Substitutions in a nanobody designed against a plasmid stabilization protein

The target is a plasmid stabilization protein from Planctomycetia, or possibly one domain of it. The binder is a nanobody, a single antibody domain with three variable loops, CDR1 to CDR3.

Target sequence: MNGRISKRRAAERDLVDVFHYYLSKKTLKTARGFLTQAEATFERLAKMPSLGTRYHLPGRDDVEVRYMPISRFRMYIVFYRPATDGVEILRVIHGARDIESLAGLHPG

Starting nanobody: QVKLEESGGGLVQAGGSLRLSCAASGRTISDYAIGWFRQTPGKERELVAAIIHGLGITHYADSVKGRFTISRDNAKSTVYLQMNSLKPEDTAVYYCAALDLLTGAGYWGPGTQVTVSS

The predicted pose of the binder on its target:
């Protein structure tokens, strides 16, 4: 049996935000393409939950969090937890855009 | 927490090369996006290059593509910026920054001066 995919509310909001970003900045085709590749990536993770890189939570060795880039949209990183029969999607985050925004905090 | 310290800055002739290092202590940087920024007086810091450390995925500003290379050494918790074919307009204070990929907690190094003379 292929594994289940569940998504936390934050991950669902992340996906909606990225879809709207591409719809406003590119095309509907690109926005749909992102969702297609995200879903394909989630399906791969549900079949092989250990495929991603382990994220090291401070002081929480009992909690397994992993991350993996979304196919064809590799600056978008899926954070997830392996589950008994699939995966739980925690967040979908843009690695470069978030670090670039640090420049807006010049004093620090 | 992560503490960052840059090194490798200095004075170099146009056309020359420098390698900057960003050393991290405290926590491993594998779960961070690491970026090099630069700043000239009176201007905002601009992202020059970034690496998603645990994945090795890189990103460059258009102004440095083909000349600068960001890389990592997992064993040393260190990220490098190899700067080739340097130009006077590359003169700036270069800062290393780290952003926790999941939480968004950010950290800055104190900066290192790079001066490119004509």
């Amino acid at each position: 049996m292929n594994g289940r995919i569940s998504k936390r509310r934050a991950a669902e909001r992340d996906l909606v935000d990225v879809f709207h970003y591409y719809l406003s900045k590119k095309t509907l085709k690109t926005a749909r393409g992102f969702l297609t590749q995200a879903e394909a990536t989630f399906e791969r993770l549900a079949k092989m939950p250990s495929l991603g890189t382990r994220y090291h939570l401070p002081g929480r060795d009992d909690v397994e969090v992993r991350y993996m880039p979304i196919s064809r949209f590799r600056m978008y990183i899926v954070f997830y937890r392996p589950a008994t029969d699939g995966v739980e999607i925690l967040r979908v985050i843009h690695g470069a855009r978030d670090i670039e925004s640090l420049a807006g905090l010049h004093p620090g | 927490q992560v503490k960052l310290e840059e090194s490798g800055g200095g004075l170099v002739q146009a056309g020359g090369s420098l390698r900057l290092s960003c050393a991290a202590s405290g926590r491993t940087i594998s779960d961070y996006a690491i970026g090099w920024f630069r700043q000239t007086p009176g201007k905002e810091r601009e992202l020059v290059a970034a690496i998603i450390h645990g994945l090795g995925i890189t990103h460059y500003a258009d102004s440095v593509k083909g000349r600068f290379t960001i890389s990592r050494d997992n064993a040393k918790s260190t990220v490098y910026l190899q700067m080739n074919s340097l130009k006077p307009e590359d003169t700036a204070v270069y800062y290393c920054a780290a952003l926790d990929l999941l939480t968004g907690a950010g950290y800055w190094g104190p900066g290192t001066q790079v001066t490119v003379s004509s």

Residues are numbered sequentially along each chain, not by an antibody scheme. The site on the target spans strands bearing Tyr67, Pro69, Ile77 and Phe79, a loop bearing Tyr55, His56 and Pro58, and a helical region from Gly95 to Ala103. At the start, CDR1 lies mainly along that loop, CDR2 covers part of the strands, CDR3 reaches all three regions, and framework residues rest on the helical one. Every statement about binding comes from a prediction, and the structures too are computed rather than measured. Each round modifies the baseline, the best design so far.

1. With Tyr32Leu and Thr103Leu, the nanobody is predicted to rank above the starting design as a binder. In CDR3, Thr103 only grazes target Tyr55, whereas Leu103 rests against target Leu57 and Pro58. Position 32, in CDR1, has no consistent contact before or after. The new nonpolar contact is a plausible source of the gain, although neither substitution is tested alone. Both enter the baseline.

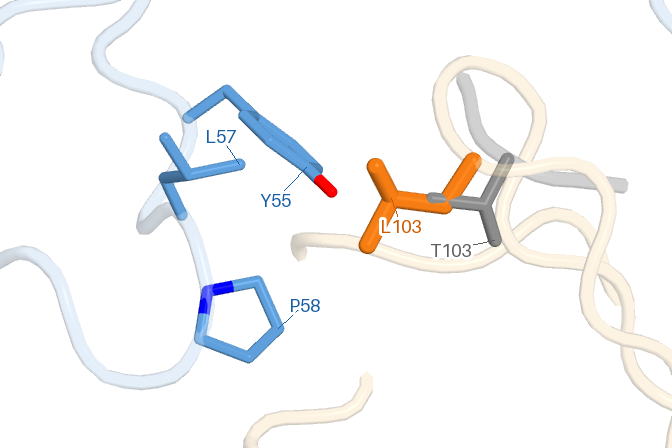
Thr103Leu is shown with the old side chain in gray, the new one in orange, and target Tyr55, Leu57 and Pro58 in blue. Each close-up shows one of several predicted models, with close polar atoms joined by dashes; a bond that most other predictions lack is treated as absent in the text.

2. In the Ala98Ser variant, interaction with the target is expected to be strongly disfavoured. Ala98, in CDR3, lies at the fringe of target Leu102, and the serine variant cannot be placed reliably on the target, so contacts do not explain the loss. One possibility is that the loop needs a small nonpolar residue here to hold its shape. Alanine stays.

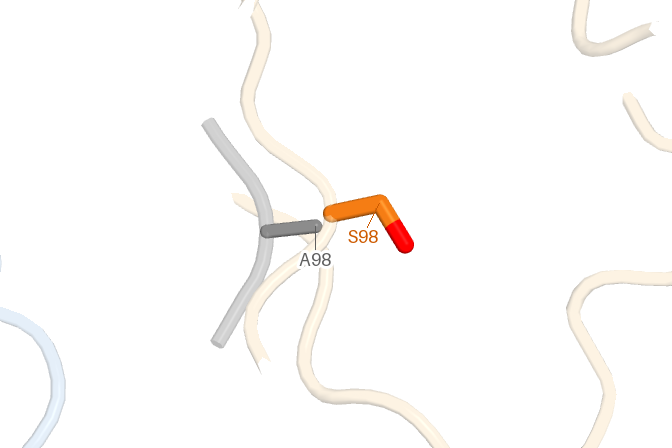
Ala98Ser is shown, with no target residue near enough to be drawn.

3. Introduced into this binder, Leu101Tyr is a large setback for predicted binding. Leu101, in CDR3, fits against target Phe79, Ile93 and Gly95. Tyrosine keeps Phe79 and reaches target Tyr67 but leaves Ile93 and Gly95, while binder Ile52 picks up target Met75. The long, flat ring with its polar tip seems to suit this nonpolar patch less well than a branched aliphatic chain. The baseline is unchanged.

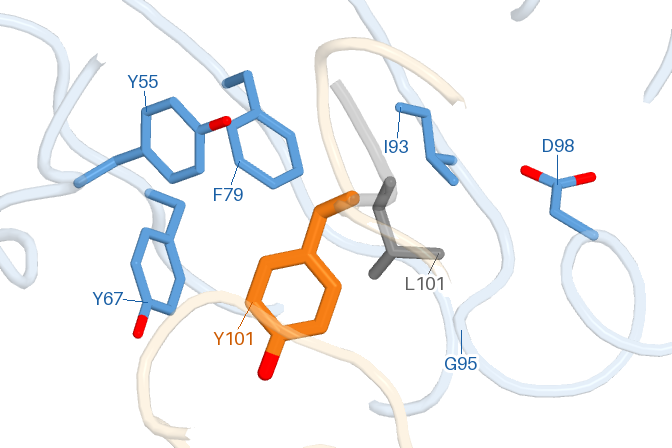
Leu101Tyr is shown among target residues including Tyr67, Phe79, Ile93 and Gly95.

4. Once Ile57Tyr is made, the modelled interaction is preserved at about the baseline level. Ile57, in CDR2, contacts target Pro69, Arg74 and Met75, and tyrosine retains only Met75. The narrower contact has no evident cost, which suggests some tolerance at this position. The substitution is not carried forward.

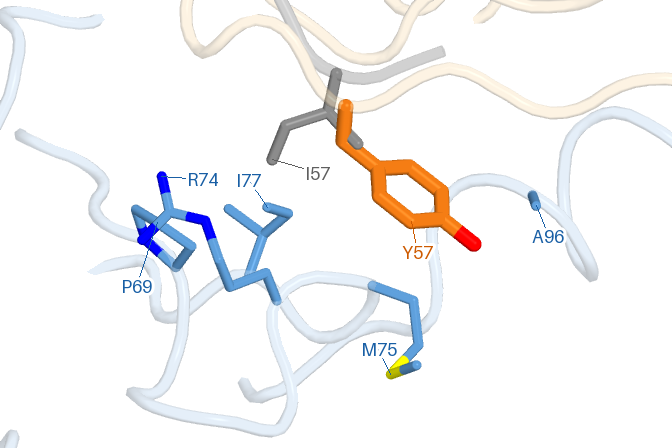
Ile57Tyr is shown near target Pro69, Arg74 and Met75.

5. Introducing Leu55Pro and Leu102Ala is predicted to lower binding sharply. In the baseline, Leu55 of CDR2 covers target Tyr67, Pro69 and Ile77, and Leu102 of CDR3 lies against target Tyr55, Phe79 and Arg91. The variant yields no dependable model of the complex. Alanine removes most of a nonpolar side chain and proline restricts the backbone, so either could be responsible. Both leucines remain.

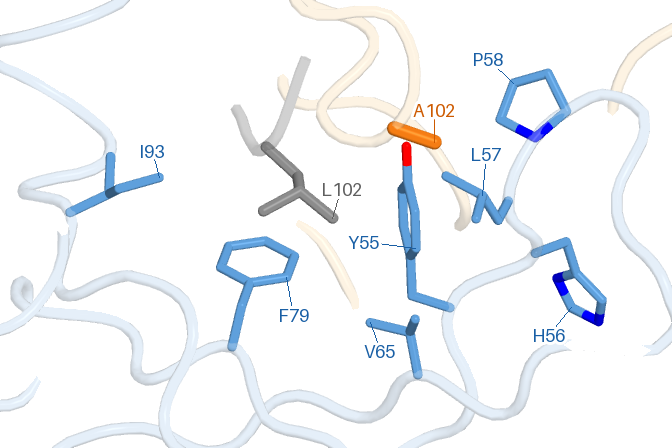
Leu102Ala is shown with the variant laid onto the earlier design's pose, near target Tyr55, Val65, Phe79 and Ile93.

6. With Gly54Ser and Leu55Phe, the nanobody is expected to rank alongside the baseline as a binder. In CDR2, Gly54 only brushes target Thr53 and Tyr67, whereas serine hydrogen bonds to Tyr67 through both backbone and side chain. Phe55 keeps target Tyr67 and Pro69 and trades Ile77 for Thr53 and Met68. Binder Ala50, His53 and His59 also gain contact with target Ile99, Pro69 and Met75, respectively. Added contacts therefore need not improve a design, and the pair is set aside.

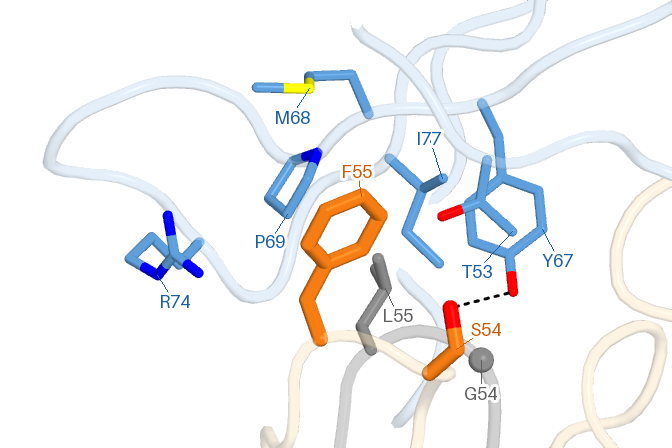
Gly54Ser and Leu55Phe are shown with target Thr53, Tyr67, Met68, Pro69 and Ile77.

7. In the Arg27Tyr variant, the computed interaction is disfavoured. Arg27, in CDR1, lies against target Pro58, which tyrosine scarcely reaches. Binder Asp31 loses its packing against target His56, and binder Leu103 leaves target Leu57. A new hydrogen bond from Asp31 to target Tyr67 and a contact between binder Ala33 and target Ile99 do not compensate. The flexible arginine may follow the target loop better than a rigid ring can, and it is retained.

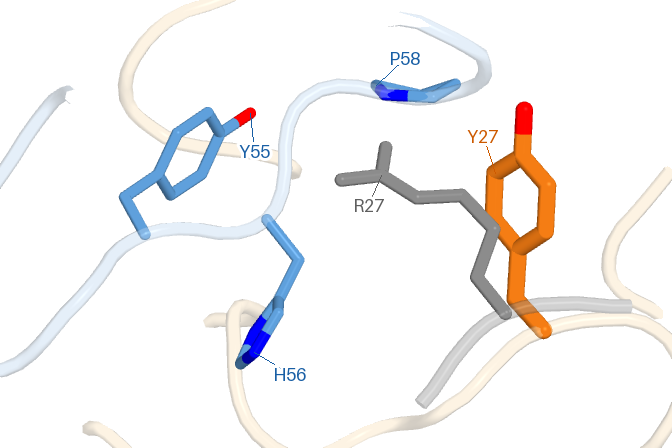
Arg27Tyr is shown beside target Tyr55, His56 and Pro58.

8. Introduced into the baseline, Leu101Thr is a setback for predicted binding. Threonine still meets target Phe79 but loses Ile93 and Gly95, just as tyrosine does in round 3. Since a smaller and a larger residue both fare worse, the shape and nonpolar character of leucine probably matter more than bulk alone. Leu101 stays.

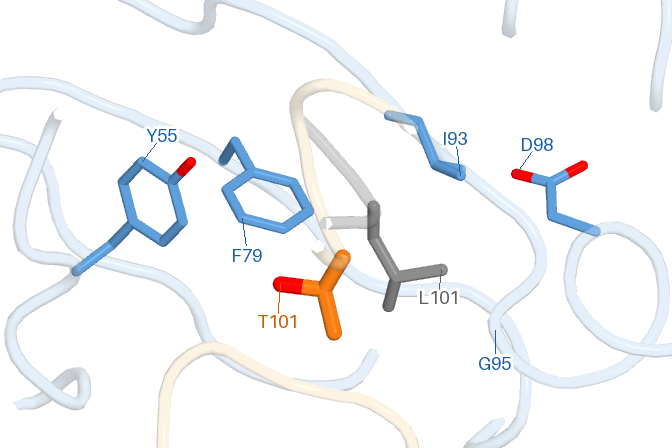
Leu101Thr is shown with target Phe79, Ile93, Gly95 and Asp98.

9. Once Ala33Val and Leu102Asn are made, the predicted interaction is severely undermined. Ala33, in CDR1, has only marginal contact with target Ile99, while binder Leu102 sits against target Tyr55, Phe79 and Arg91. The variant's position on the target is uncertain. A polar amide would be costly to bury in this largely aromatic patch, a reading compatible with round 5, but the valine may contribute. Neither is kept.

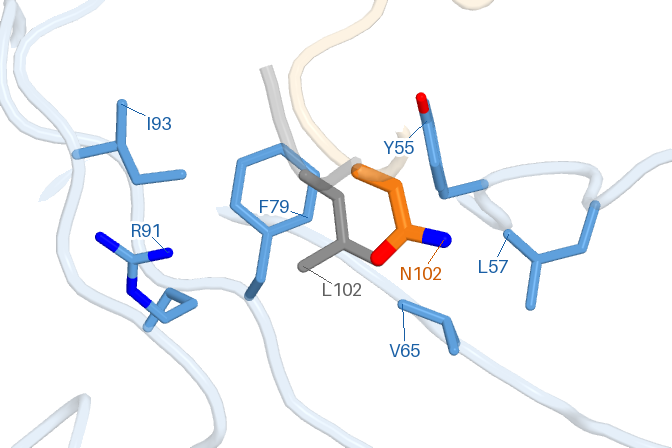
Leu102Asn is shown near target Tyr55, Phe79 and Arg91.

10. Introducing Leu55Ile and Gly106Val is expected to lower binding. Ile55 holds target Tyr67 and Pro69 but loses Ile77. In CDR3, Val106 settles against target Leu102, which glycine hardly reaches. Ile77 is also lost in round 6 without a net penalty, so that loss is an uncertain explanation. Both new residues branch close to the backbone and may strain their loops. The baseline stands.

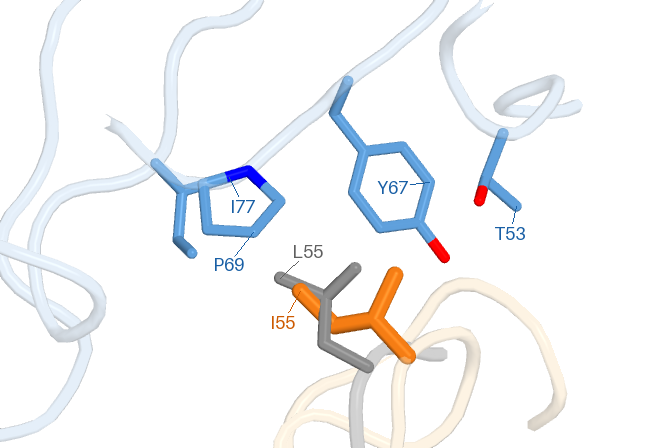
Leu55Ile is shown with target Thr53, Tyr67, Pro69 and Ile77.

11. With Thr28Pro, the nanobody is predicted to rank above the baseline as a binder. Both threonine and proline merely skim target His56 from CDR1. The new contacts arise in CDR2, where His53 meets target Phe79 and the Gly54 backbone hydrogen bonds to target Tyr67. Proline may act indirectly, shaping CDR1 and adjusting how the neighbouring loop sits. It joins the baseline.

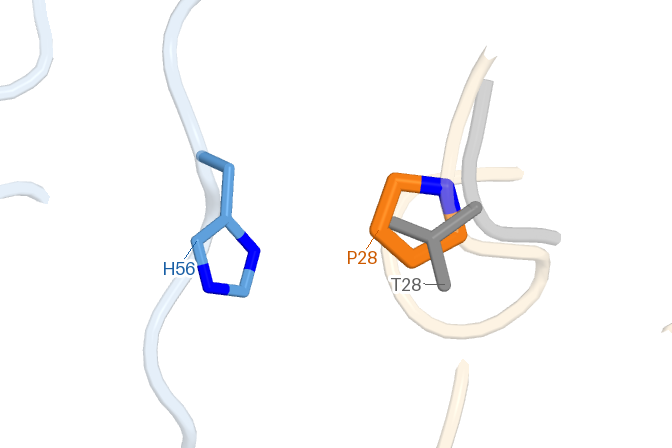
Thr28Pro is shown beside target His56.

12. In the variant carrying Gly54Met and Ala98Phe, the modelled interaction is disfavoured. Met54 exchanges the backbone hydrogen bond for packing against target Tyr55, Tyr67, Ile77 and Phe79, while Phe98 finds no consistent partner. Nearby CDR2 residues gain contacts, including a hydrogen bond from His53 to target Tyr67. However, binder Ser30 loses its backbone hydrogen bond to that tyrosine, and binder Asp31 and Leu47 lose their packing against target His56 and Glu100, respectively. The added bulk appears to reseat the nanobody, and both substitutions are dropped.

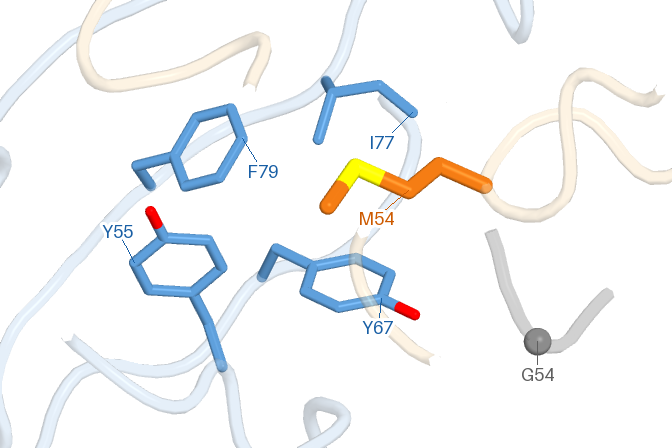
Gly54Met is shown with the old binder laid onto the new pose, among target Tyr55, Tyr67, Ile77 and Phe79.

13. Introduced together, Pro28Ser and Leu99Arg are an improvement for predicted binding. In CDR3, Arg99 keeps the contacts that leucine makes with target Asp98, Ile99 and Leu102, and adds a salt bridge to Asp98. Ser28 has no lasting contact. Arginine is the likelier contributor, since its aliphatic stem can pack while its charged tip pairs with the carboxylate, but this round does not isolate it. Both enter the baseline.

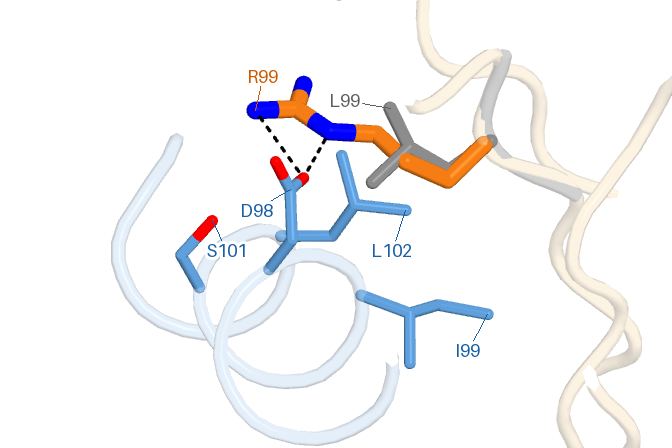
Leu99Arg is shown with target Asp98, Ile99, Ser101 and Leu102.

14. Once Ala33Trp and Leu103Phe are made, the computed interaction is greatly weakened. Trp33 reaches target Ala96, Ile99 and Leu102, and Phe103 keeps target Leu57 but swaps Pro58 for Tyr55. Binder Asp31 and Leu101 gain contacts with target Tyr67, yet binder Arg27, Asp31 and Leu47 lose their packing against target Pro58, His56 and Glu100, respectively. Either large ring may be displacing established parts of the interface. The pair is discarded.

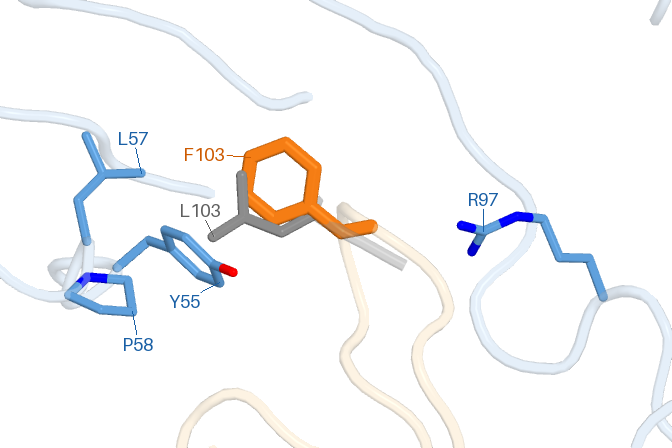
Leu103Phe is shown with target Tyr55, Leu57, Pro58 and Arg97.

15. Introducing Gly54Met alone is predicted to leave binding about as it is. Here methionine only grazes target Thr53 and Tyr67, and the backbone hydrogen bond disappears. Binder Asp31 gains a hydrogen bond to target Tyr67, while some packing against target His56, Met75 and Phe79 is lost. This result points to Ala98Phe as the liability in round 12, although the baseline has since changed. Glycine is retained.

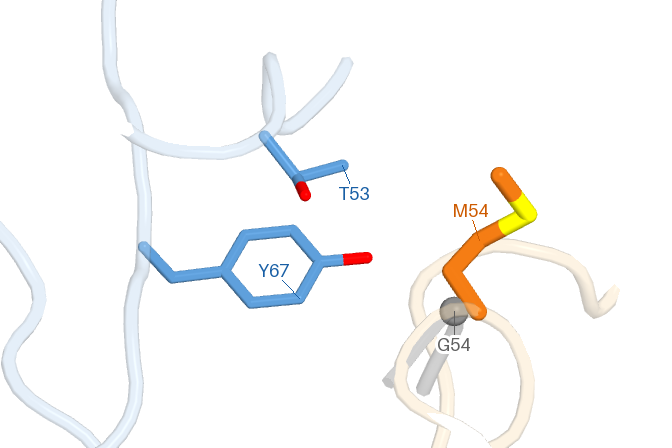
Gly54Met is shown near target Thr53 and Tyr67.

16. With Arg27Met and Gly106Tyr, the nanobody is expected to rank far below the baseline as a binder. Met27 fails to hold target Pro58, while Tyr106 lies against target Leu102 and Leu105. Binder Ala33 and Leu101 gain contacts, but binder Asp31 loses its packing against target His56, and binder His53 leaves target Tyr67 and Phe79. Rounds 7 and 10 also alter one or other of these positions and fare worse, so either substitution may contribute. Neither is adopted.

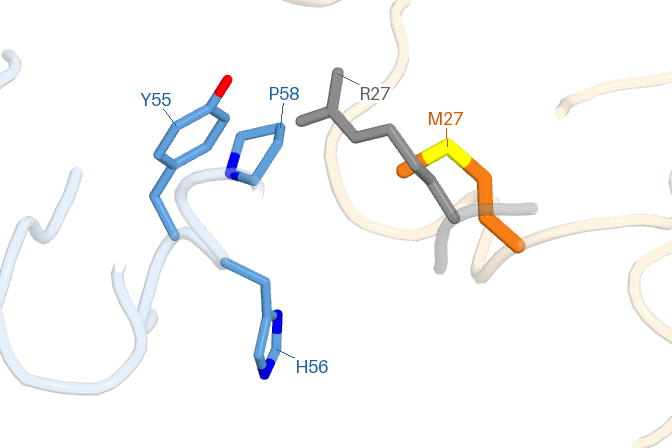
Arg27Met is shown beside target Tyr55, His56 and Pro58.

The best design is that of round 13, which differs from the start by Thr28Ser, Tyr32Leu, Leu99Arg and Thr103Leu. It ranks far above the starting nanobody in predicted binding, and its interface is modelled with confidence.

Final nanobody: QVKLEESGGGLVQAGGSLRLSCAASGRSISDLAIGWFRQTPGKERELVAAIIHGLGITHYADSVKGRFTISRDNAKSTVYLQMNSLKPEDTAVYYCAARDLLLGAGYWGPGTQVTVSS

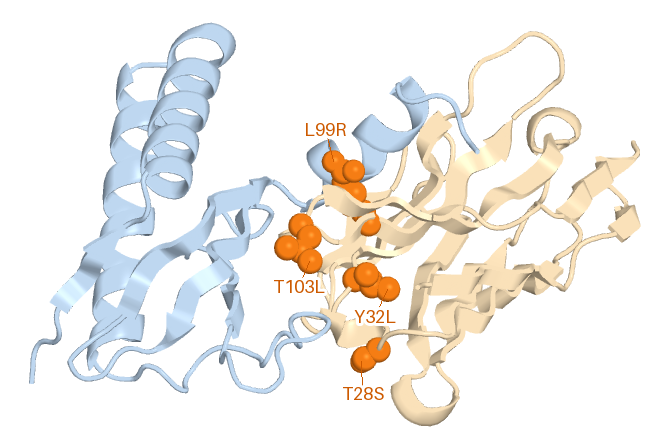
The final complex is shown with the target in pale blue, the binder in pale orange, and side chains that differ from the start as orange spheres.

Against this target, the predictions favour a CDR3 rich in leucine: Leu101 against target Phe79, Ile93 and Gly95, Leu102 against target Tyr55, Phe79 and Arg91, and Leu103 against target Leu57 and Pro58. Beside them, binder Arg99 pairs with target Asp98, and binder Asp100 hydrogen bonds to target Tyr55. The evidence is most direct for Leu101, since positions 99, 102 and 103 change only alongside others and Asp100 is never varied.

In CDR1, the predictions favour Arg27 against target Pro58. CDR2 presents nonpolar side chains to target Tyr67, Pro69 and Ile77 and accepts some variation at positions 54, 55 and 57. Framework Phe37, Leu47 and Trp108, all untested, cover the helical region. The changes to avoid are replacing Ala98 or Arg27, making Leu101 or Leu102 shorter or more polar and, less certainly, enlarging Ala33 or Gly106 or placing proline or isoleucine at position 55.